Sequence changes in a three-helix minibinder against a response regulator transcription factor

The surface that the binder covers on its target, a response regulator transcription factor from Xanthomonadales, is mostly greasy and centres on one helix. Trp129, Leu131, Val132, Ala134, Leu135, Leu138 and Leu139 line this helix, with Arg128 at its start and Met142 and Trp146 in the stretch beyond its end. Leu92, Val95 and Glu96 of a neighbouring helix flank it, as do Arg100 and the loop residues Glu123, Val124, Ile126 and Pro127. Response regulators are proteins through which bacteria turn signals into changes in gene expression.

Target sequence: MDIVTVLLASPDRTFRLGLRDGLAGVRRFQVISETGTLRQVQVLAAGWNPALIVLDAVWLQAAPDLLSRLSTLRPDSRVMLCADTLSAPEVLAAVEQGVRGCIAKAAPAGTWRRALLAVHEGEVWIPRWLLVEALSDLLQLMPSGWLPTAAQLERLTERQREIVRWVAQGLSNKEIGRRLGISPTTVKTHLHNIFERVGVSGRQRLLVQTGQQQSVA

Starting binder sequence: MSFIEYMLEIIEIFKNIKDEEEKEEFAKENFGDIKKFVDLLEEYVENNDNESMKRFYKIFKSLVDESESYD

Here is the predicted structure of the unmutated complex.
Amino acid sequence: MDIVTVLLASPDRTFRLGLRDGLAGVRRFQVISETGTLRQVQVLAAGWNPALIVLDAVWLQAAPDLLSRLSTLRPDSRVMLCADTLSAPEVLAAVEQGVRGCIAKAAPAGTWRRALLAVHEGEVWIPRWLLVEALSDLLQLMPSGWLPTAAQLERLTERQREIVRWVAQGLSNKEIGRRLGISPTTVKTHLHNIFERVGVSGRQRLLVQTGQQQSVA
Amino acid sequence: MSFIEYMLEIIEIFKNIKDEEEKEEFAKENFGDIKKFVDLLEEYVENNDNESMKRFYKIFKSLVDESESYD
């Protein structure tokens, strides 16, 4: 197997030392260069021609062109972003500019090794929670009335909201009935009442259009 | 409860989680349903004139589809 060469670029010295230590026992990876300064990132990428560039996302606010410059300078290098915190808009913007992975600095060494290998092999490494945040952002862009709003869901009684949460957690009507001390048939009646209370919205049209009348009971 | 209503509740529960590790575990547990929901949204997004939404969805869908490879 060929050695995967890494440029490690972050102002966070503790992080750089921790990652080098986490990779030291692994023959597959070699940190061939590192820098704590933004100015040196492009110089070192050009000089060392690394397979992977681990780039601290903190620098992207100060240098919004950095990703495009690296892509032009070293099109064969793949970029991973690391950060203390990541946001969905930042990650989506970075991927649009060619980034193939995003990972928390605090991730365990095993997670780092798997992420680096995946990105080197051409795969994408993005935390699932960031994808769910992106989905939430997308839903906010949708016109009101197509999907029920949180306010429409809030009109449910406290008992009805409890039942909705258990259904969302995957509990069957039998399991819900056991928790409430009622029959599964009574649970089905509660679910029908919940549907009617919110069923004047567009989501009933969506259900009919999709043909999904599988039993909720 | 419709699948749409179920997914809206899932997203609402997610938004109230503050700890990133808990968010990641919740996202992992529900990711199969999330992918189905994302597929459902495609027709709506494609029939919309909002180019920012279309670009957002295209990038997002690609990431969701590719994320299976490291599970």

The binder is a 71-residue minibinder. Its helix 1 supplies Ile11 and Phe14, its helix 2 runs from the Trp129 end to Trp146, and its helix 3 lies against Leu92, Leu138 and Val124. Every structure and every effect on binding described here is calculated by a structure prediction model; nothing has been measured. The starting binder is the first template, and a variant replaces it only when its predicted binding is better.

Consider F56M + I59L + E68T, all in helix 3, which is predicted to leave binding about unchanged. In the template, Phe56 packs against target Leu92, Ala134, Asp137 and Leu138, and Ile59 against Glu96. Met56 keeps Leu138 and adds Leu141, while Leu59 touches both Leu92 and Glu96. Residue 68 makes only slight contact with Arg128 either way. One apolar side chain replaces another at 56 and 59, which probably explains the small effect. The template stays as it is.

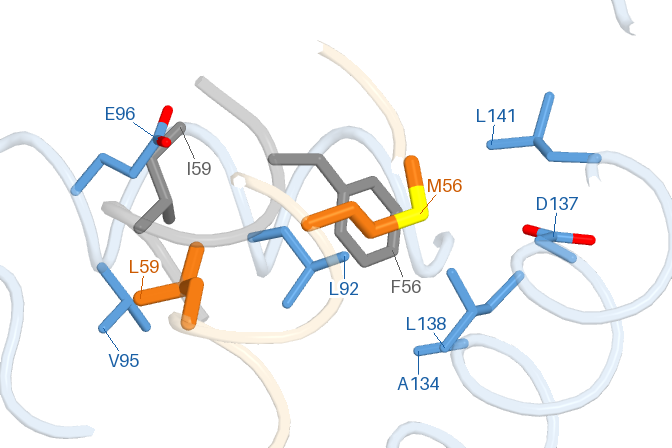
Close-up of F56M and I59L, with the old side chains in gray, the new ones in orange and target residues, including Leu92, Glu96 and Leu138, in blue. Here and below, any dashes link polar atoms that lie close in one sampled model; the discussion ignores those that don't recur across predictions.

If E12I + E20K + F56L are made together in the template, predicted binding goes down sharply. Glu12 has no steady contact with the target, Glu20 lies against Trp129, and Phe56 packs around Leu138. The model finds no reliable placement for the variant, so its new contacts cannot be read. The reversed charge at 20 may contribute, but the mutations are not separated here. None is kept.

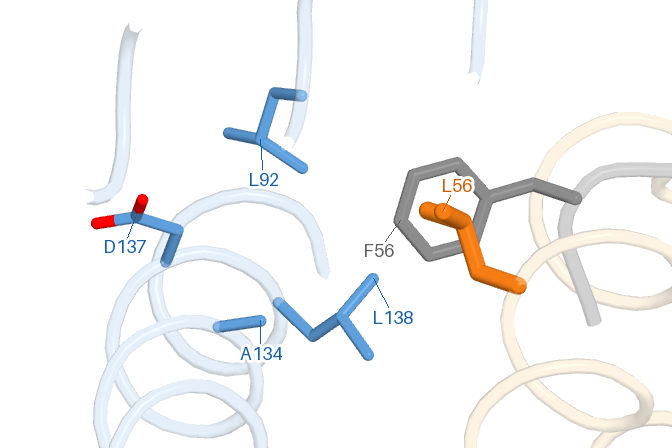
Close-up of F56L, with target residues Leu92, Ala134, Asp137 and Leu138.

Bottom line on I11K + F14S + I59Q: much poorer predicted binding. In the template, Ile11 sits in helix 1 against Leu135, Ser136 and Leu139, Phe14 covers Trp129, Val132 and Glu133, and Ile59 rests on Glu96. The variant has no dependable predicted pose. A likely reason is that a charged lysine and a small, polar serine suit this greasy surface poorly, although the share of each mutation is unknown. The template is unchanged.

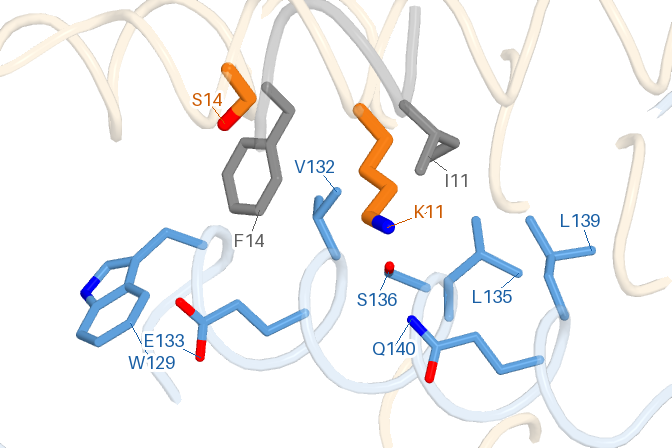
Close-up of I11K and F14S laid onto the template's pose, with target residues including Trp129, Val132, Leu135 and Leu139.

Re: E24K + F37Y + L63Y on this binder, the variant is predicted to bind the target more loosely. Glu24, in helix 2, packs on Pro127, Arg128 and Trp129, and its side chain hydrogen-bonds to the backbone of Arg128 and Trp129; Lys24 has no steady contact. Tyr37 leaves Leu135 and Leu139 for Trp146, where it hydrogen-bonds to the backbone. Tyr63 exchanges Val95 for Val124, again with a backbone hydrogen bond, and keeps Leu131. The whole pose differs. Placing a positive charge near Arg128 may be part of the cost. The mutations are not carried forward.

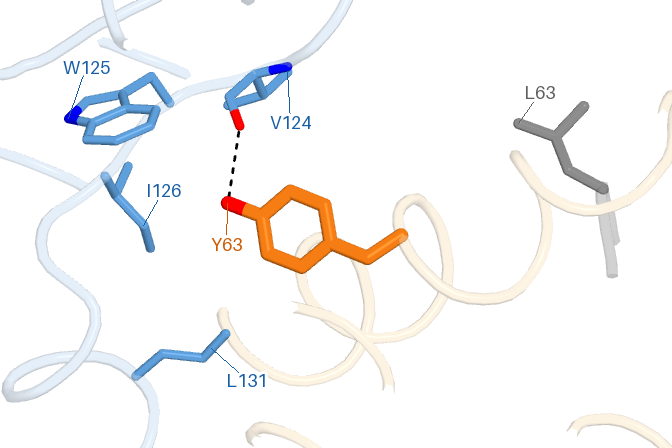
Close-up of L63Y, with the old binder laid onto the new pose and target residues Val124, Trp125, Ile126 and Leu131.

Consider F37P, a single mutation within helix 2, which is predicted to worsen binding severely. Phe37 packs on Leu135 and Leu139 in the template, whereas the proline variant gives no pose that can be trusted. Proline generally disrupts a helix when placed inside one, so the damage probably extends beyond the lost aromatic ring. Phe37 stays.

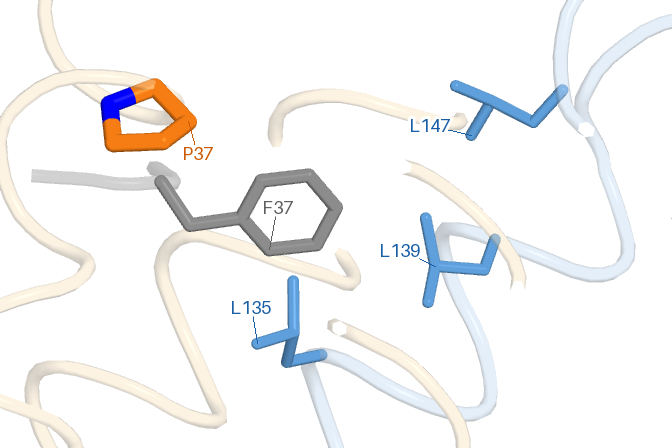
Close-up of F37P laid onto the template's pose, with target residues Leu135, Leu139 and Leu147.

If I11E + F14S + S67D are made in this binder, predicted binding goes down by a large margin. Glu11 still lies against Leu135, Ser136 and Leu139, but Ser14 keeps only Trp129. Asp67 forms a salt bridge with Arg128, where Ser67 offers a hydrogen bond from its own backbone. The pose shifts: Ile4, Met7 and Ile10 gain contacts, while Glu20 leaves Trp129 and Lys23 loses its salt bridge with Glu133. A charged residue among leucines is a plausible cost that the new salt bridge does not offset. The template is retained.

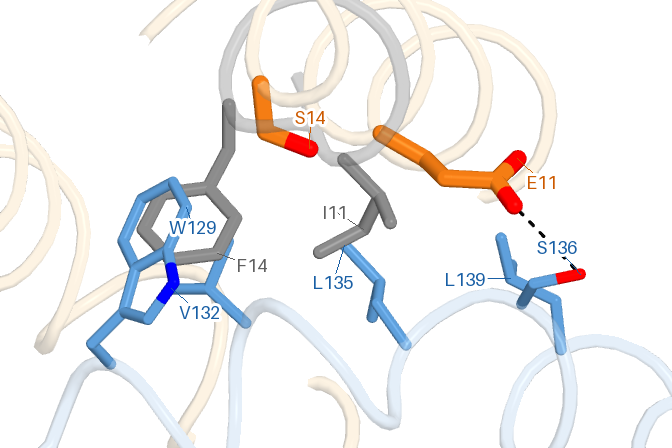
Close-up of I11E and F14S, with the old binder laid onto the new pose and target residues including Trp129, Val132 and Leu135.

Bottom line on K28M + F60Y + Y70N: predicted binding is about unaffected. Met28 packs on Arg128 as Lys28 does. Tyr60 loses the contacts of Phe60 with Leu131, Ala134 and Leu135, and Asn70 only grazes Glu123, whereas Tyr70 packs on Val124 and Trp125 and hydrogen-bonds to the backbone of Ile126. Ile59 gains Leu92 as the pose shifts. The contacts do not explain why so many losses cost so little. The mutations are set aside.

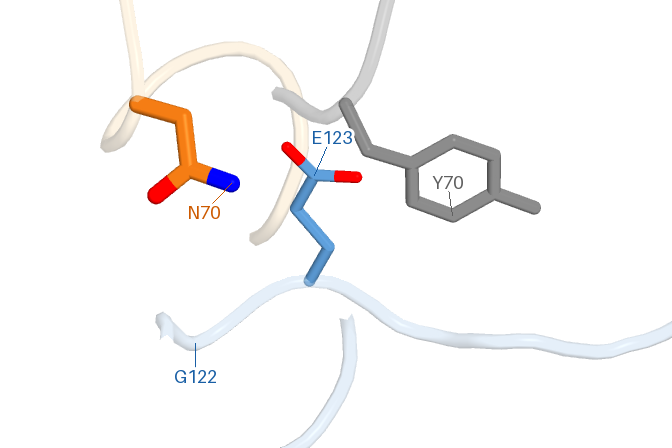
Close-up of Y70N, with the old binder laid onto the new pose and target residues Gly122 and Glu123.

Re: L8I + A27R + M53N on this binder, the model predicts far looser binding. Leu8 packs on Leu147 and Pro148, Ala27 fits against Arg128 and Trp129, and Met53 lies among Leu138, Leu141 and Met142. No convincing pose emerges for the variant. Arg27 would bring a positive charge towards Arg128, and Asn53 a polar group towards apolar side chains; either could contribute. The template does not change.

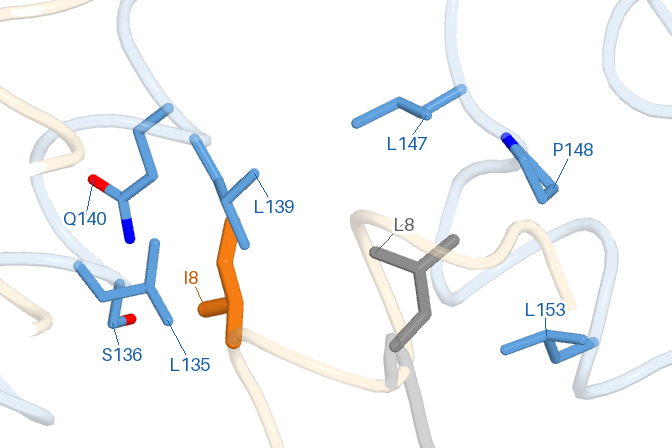
Close-up of L8I laid onto the template's pose, with target residues including Leu135, Leu139, Leu147 and Pro148.

Consider F56L alone, which is predicted to leave binding about where it is. Leu56 keeps Leu138 but gives up Leu92, Ala134 and Asp137. The pose shifts, with Phe3 and Lys36 reaching Gly170 and Ile4 reaching Trp146, while Glu24 leaves Pro127. Leucine is smaller than phenylalanine but still apolar, which may be enough here. The result also suggests that F56L is not the main fault in its earlier combination with E12I and E20K. Phe56 remains in the template.

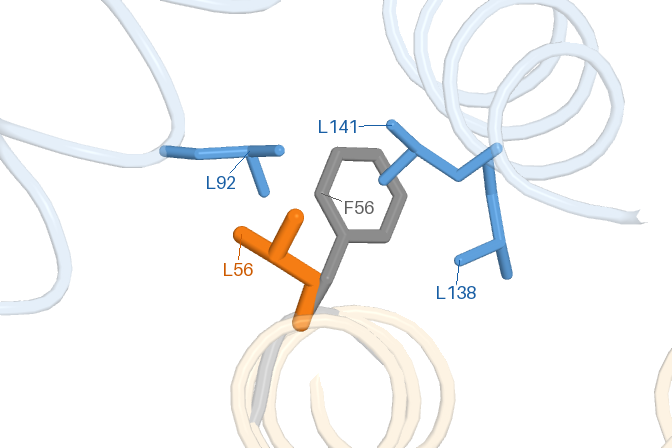
Close-up of F56L, with the old binder laid onto the new pose and target residues Leu92, Leu138 and Leu141.

If Y57W is made in this binder, predicted binding goes up. Tyr57, in helix 3, packs on Leu138; Trp57 covers Leu138 and Met142. Nearby, Ile59 gains Val95, Phe60 gains Leu138 and Leu63 gains Val124, although Phe56 gives up Ala134 and Asp137 and Lys23 loses its salt bridge with Glu133. The larger aromatic surface of tryptophan probably suits this apolar patch. Y57W is carried forward, and the template now has Trp57.

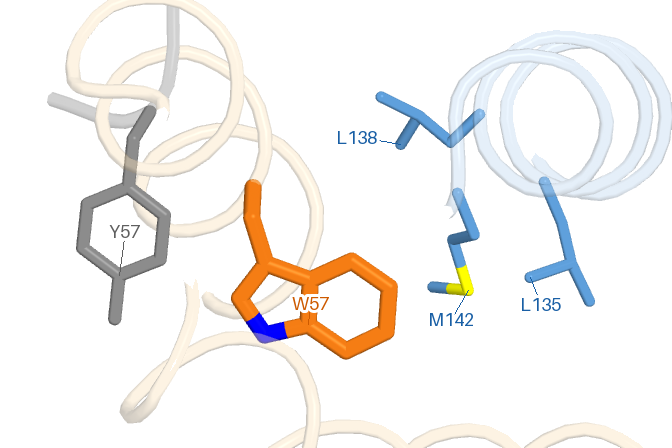
Close-up of Y57W, with target residues Leu135, Leu138 and Met142.

Bottom line on E24Q: poorer predicted binding. Glutamine is close to glutamate in size but has no charge. Gln24 packs only on Trp129, without the contacts to Pro127 and Arg128 or the hydrogen bonds to the backbone of Arg128 and Trp129. Lys23 regains its salt bridge with Glu133, but Glu20 and Lys23 no longer pack on Trp129. The loss of negative charge beside Arg128 is a likely reason. Glu24 stays.

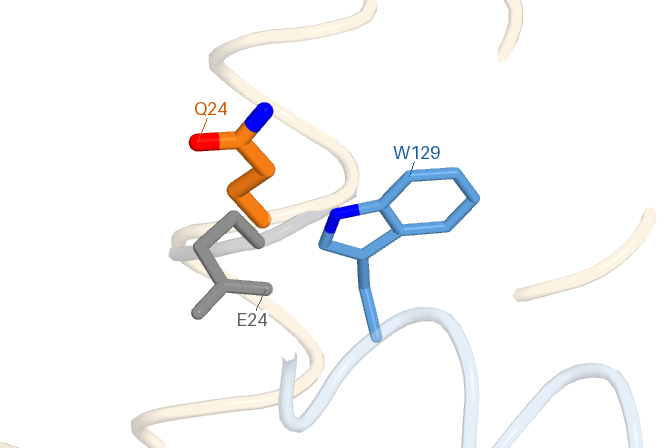
Close-up of E24Q, with the old binder laid onto the new pose and target residue Trp129.

Re: N47F + R55H + F56Y on this binder, the variant is predicted to bind the target more tightly. Asn47, near the end of helix 2, has no steady contact, whereas Phe47 packs on Arg165, Ala168 and Thr210. His55 replaces the salt bridge of Arg55 to Glu96 with a hydrogen bond. Tyr56 packs on Leu92, where Phe56 makes only light contact in this template. The new aromatic contact at 47 may help, but the mutations are not tested apart. All of them join Trp57 in the template.

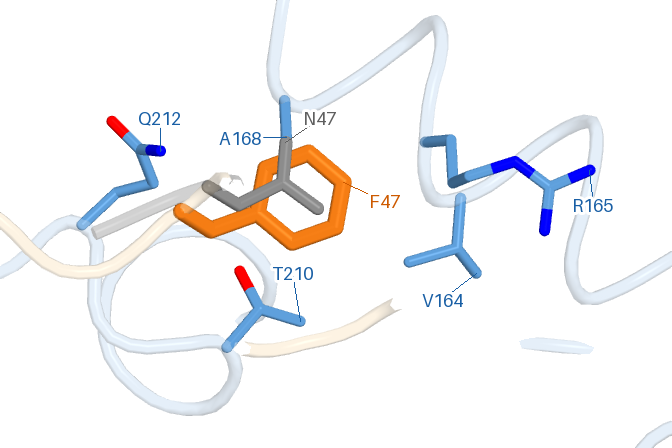
Close-up of N47F, with the old binder laid onto the new pose and target residues including Arg165, Ala168 and Thr210.

Consider E46K + S67L + Y70Q, which is predicted to improve binding. Lys46 has no steady contact, where Glu46 makes a faint one with Arg165 and Gln169. Leu67 packs on Val124, Arg128 and Leu131, in place of the hydrogen bond from the backbone of Ser67 to Arg128. Gln70 keeps a hydrogen bond to the backbone of Val124 and packs on Glu123 and Val124, but leaves Ala118 and Trp125. The apolar side chain at 67 is a plausible contributor, though the mutations are not isolated. All are carried forward.

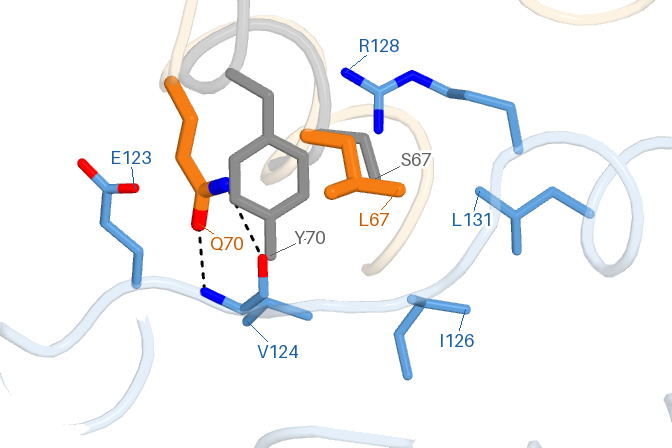
Close-up of Y70Q and S67L, with the old binder laid onto the new pose and target residues including Glu123, Val124, Arg128 and Leu131.

If V38A + L41Q + F60I are made in this binder, predicted binding goes down. Ala38 still touches Leu135, but Gln41 moves from Trp146 to Leu138, and Ile60 loses Leu92 while keeping Leu131, Ala134, Leu135 and Leu138. Trp57 also leaves Leu135, and His55 loses its hydrogen bond to Glu96. Less apolar bulk along helix 2 may explain part of the loss. The template keeps Val38, Leu41 and Phe60.

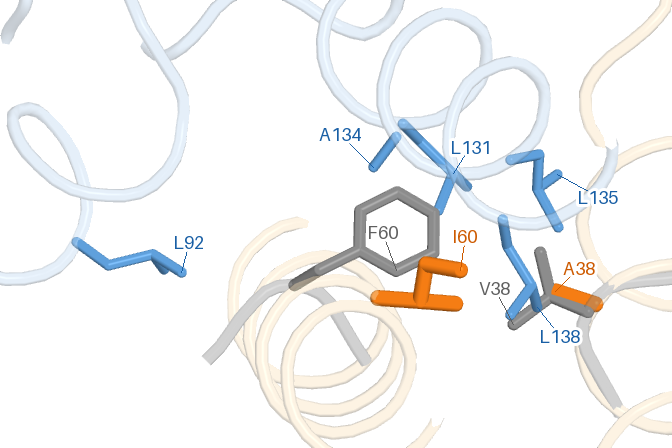
Close-up of F60I and V38A, with target residues Leu92, Leu131, Ala134, Leu135 and Leu138.

Bottom line on I11T + E24F + F37N: much poorer predicted binding. Thr11 still packs on Leu135 and Ser136. Phe24 moves to Trp125 and loses the hydrogen bonds to the backbone of Arg128 and Trp129, and Asn37 has no steady contact where Phe37 packs on Leu135 and Leu139. Lys28 and Phe31 also leave Arg128. The loss of polar pairing at 24 and of apolar contact at 37 probably both matter, but their shares are unknown. The template is unchanged.

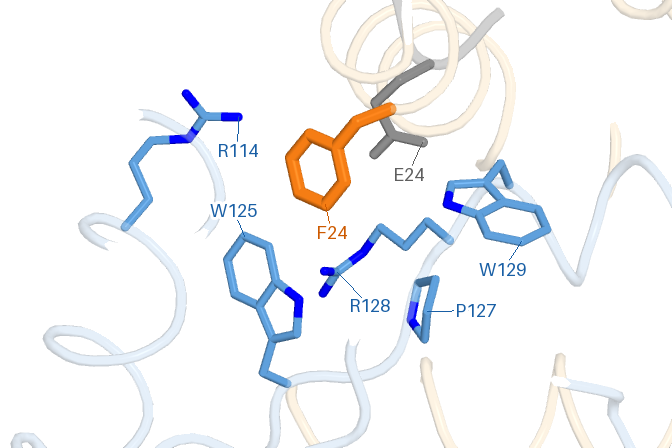
Close-up of E24F, with target residues including Trp125, Pro127, Arg128 and Trp129.

Re: I59L on this binder, looser binding is predicted. Ile59 packs on Leu92 and Glu96; Leu59 keeps only Glu96. Ile34 also leaves Val132, while Phe3, Ile4 and Leu40 gain contacts with Gln169, Ala168 and Val167. The two side chains match in size and polarity, so the difference probably lies in shape. In the starting binder, where Leu59 reaches Leu92, the same mutation comes without a clear cost in its combination. Ile59 stays.

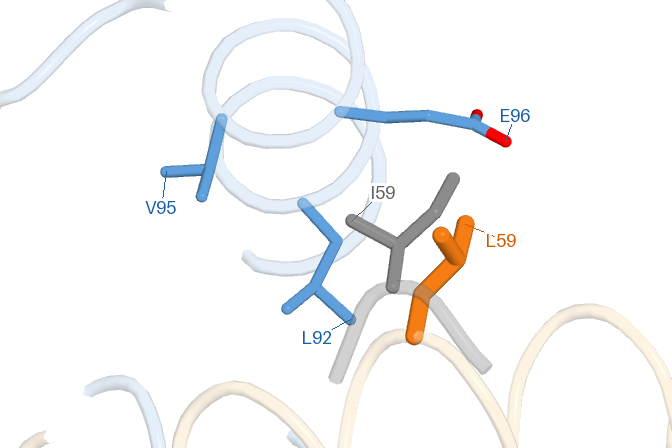
Close-up of I59L, with target residues Leu92, Val95 and Glu96.

Consider E20R + E24W + Y44R, which is predicted to worsen binding severely. Glu20 packs on Trp129, Glu24 makes its contacts and hydrogen bonds around Arg128, and Tyr44 packs on Trp146. The model gives the variant no settled position on the target. Replacing the negative charge at 24 is a likely part of the problem, in line with the other substitutions there, but the combination hides the separate effects. Nothing is carried forward.

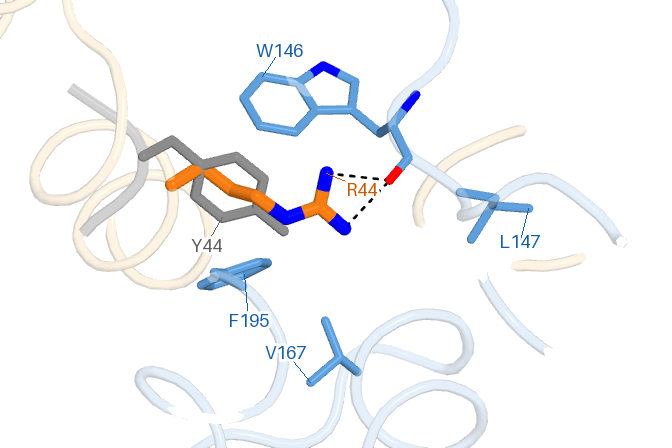
Close-up of Y44R, with target residues Trp146, Leu147, Val167 and Phe195.

If S2T + Y44V + F60L are made in this binder, predicted binding stays about put. Thr2 gains Ala168, and Val44 packs on Met142, Trp146 and Phe195, where Tyr44 packs on Trp146. Leu60 keeps Leu131, Ala134 and Leu135 but loses Leu92 and Leu138, and Trp57 leaves Leu135. Apolar side chains remain at 44 and 60, which may be why little changes. The template is kept.

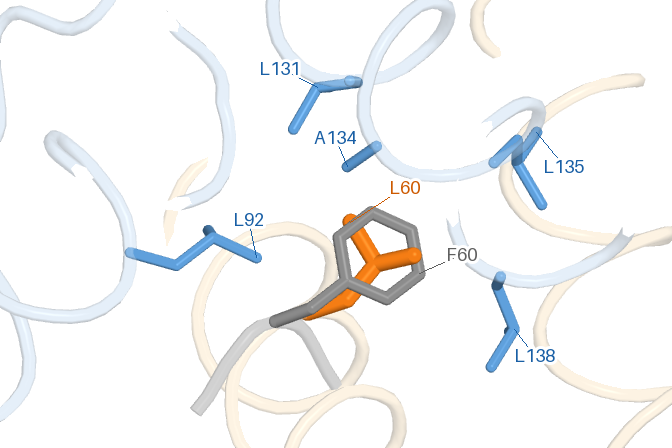
Close-up of F60L, with target residues Leu92, Leu131, Ala134, Leu135 and Leu138.

The best design overall is therefore the template that carries E46K, N47F, R55H, F56Y, Y57W, S67L and Y70Q. Its predicted binding is far better than that of the starting binder, and its interface is modelled with confidence.

Final binder sequence: MSFIEYMLEIIEIFKNIKDEEEKEEFAKENFGDIKKFVDLLEEYVKFNDNESMKHYWKIFKSLVDELESQD

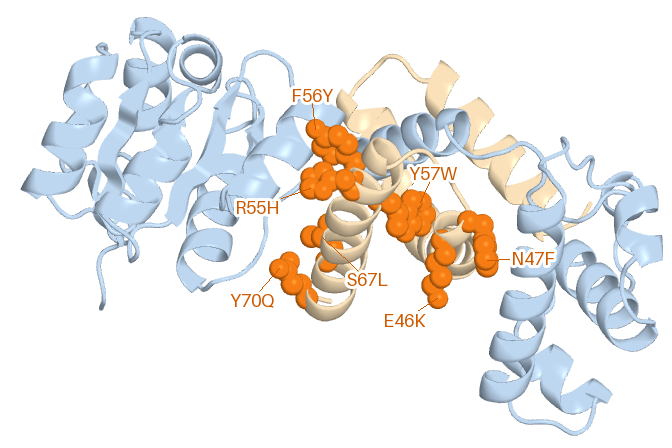
The whole final complex, with the target in pale blue, the binder in pale orange and the side chains that differ from the starting binder as orange spheres.

Taken together, the predictions favor a binder that lays apolar and aromatic side chains along the target helix from Trp129 to Leu139 and anchors its ends with a few well-placed polar groups. The clearest single position is 24, where glutamate pairs with Arg128 and the nearby backbone: glutamine alone is predicted to weaken binding, and every combination that replaces this glutamate also does worse. At 57, tryptophan over Leu138 and Met142 is favored over tyrosine. At 59, isoleucine is preferred to leucine in the improved template, though not clearly in the starting one. Position 37 calls for phenylalanine against Leu135 and Leu139, and proline there is to be avoided.

Other lessons are less certain because the mutations came together. Ile11 and Phe14 appear to need to stay apolar, since the combinations that place charged or polar residues there fare much worse. Leucine at 67, near Val124 and Leu131, accompanies a gain, as do phenylalanine at 47, histidine at 55 and glutamine at 70. Positions 56 and 60 look more tolerant: leucine at 56 costs little by itself, and position 60 accepts tyrosine or leucine in combinations with little net change. The predictions advise against adding positive charge near Arg128 and against putting polar groups where the binder meets the leucines of the central helix.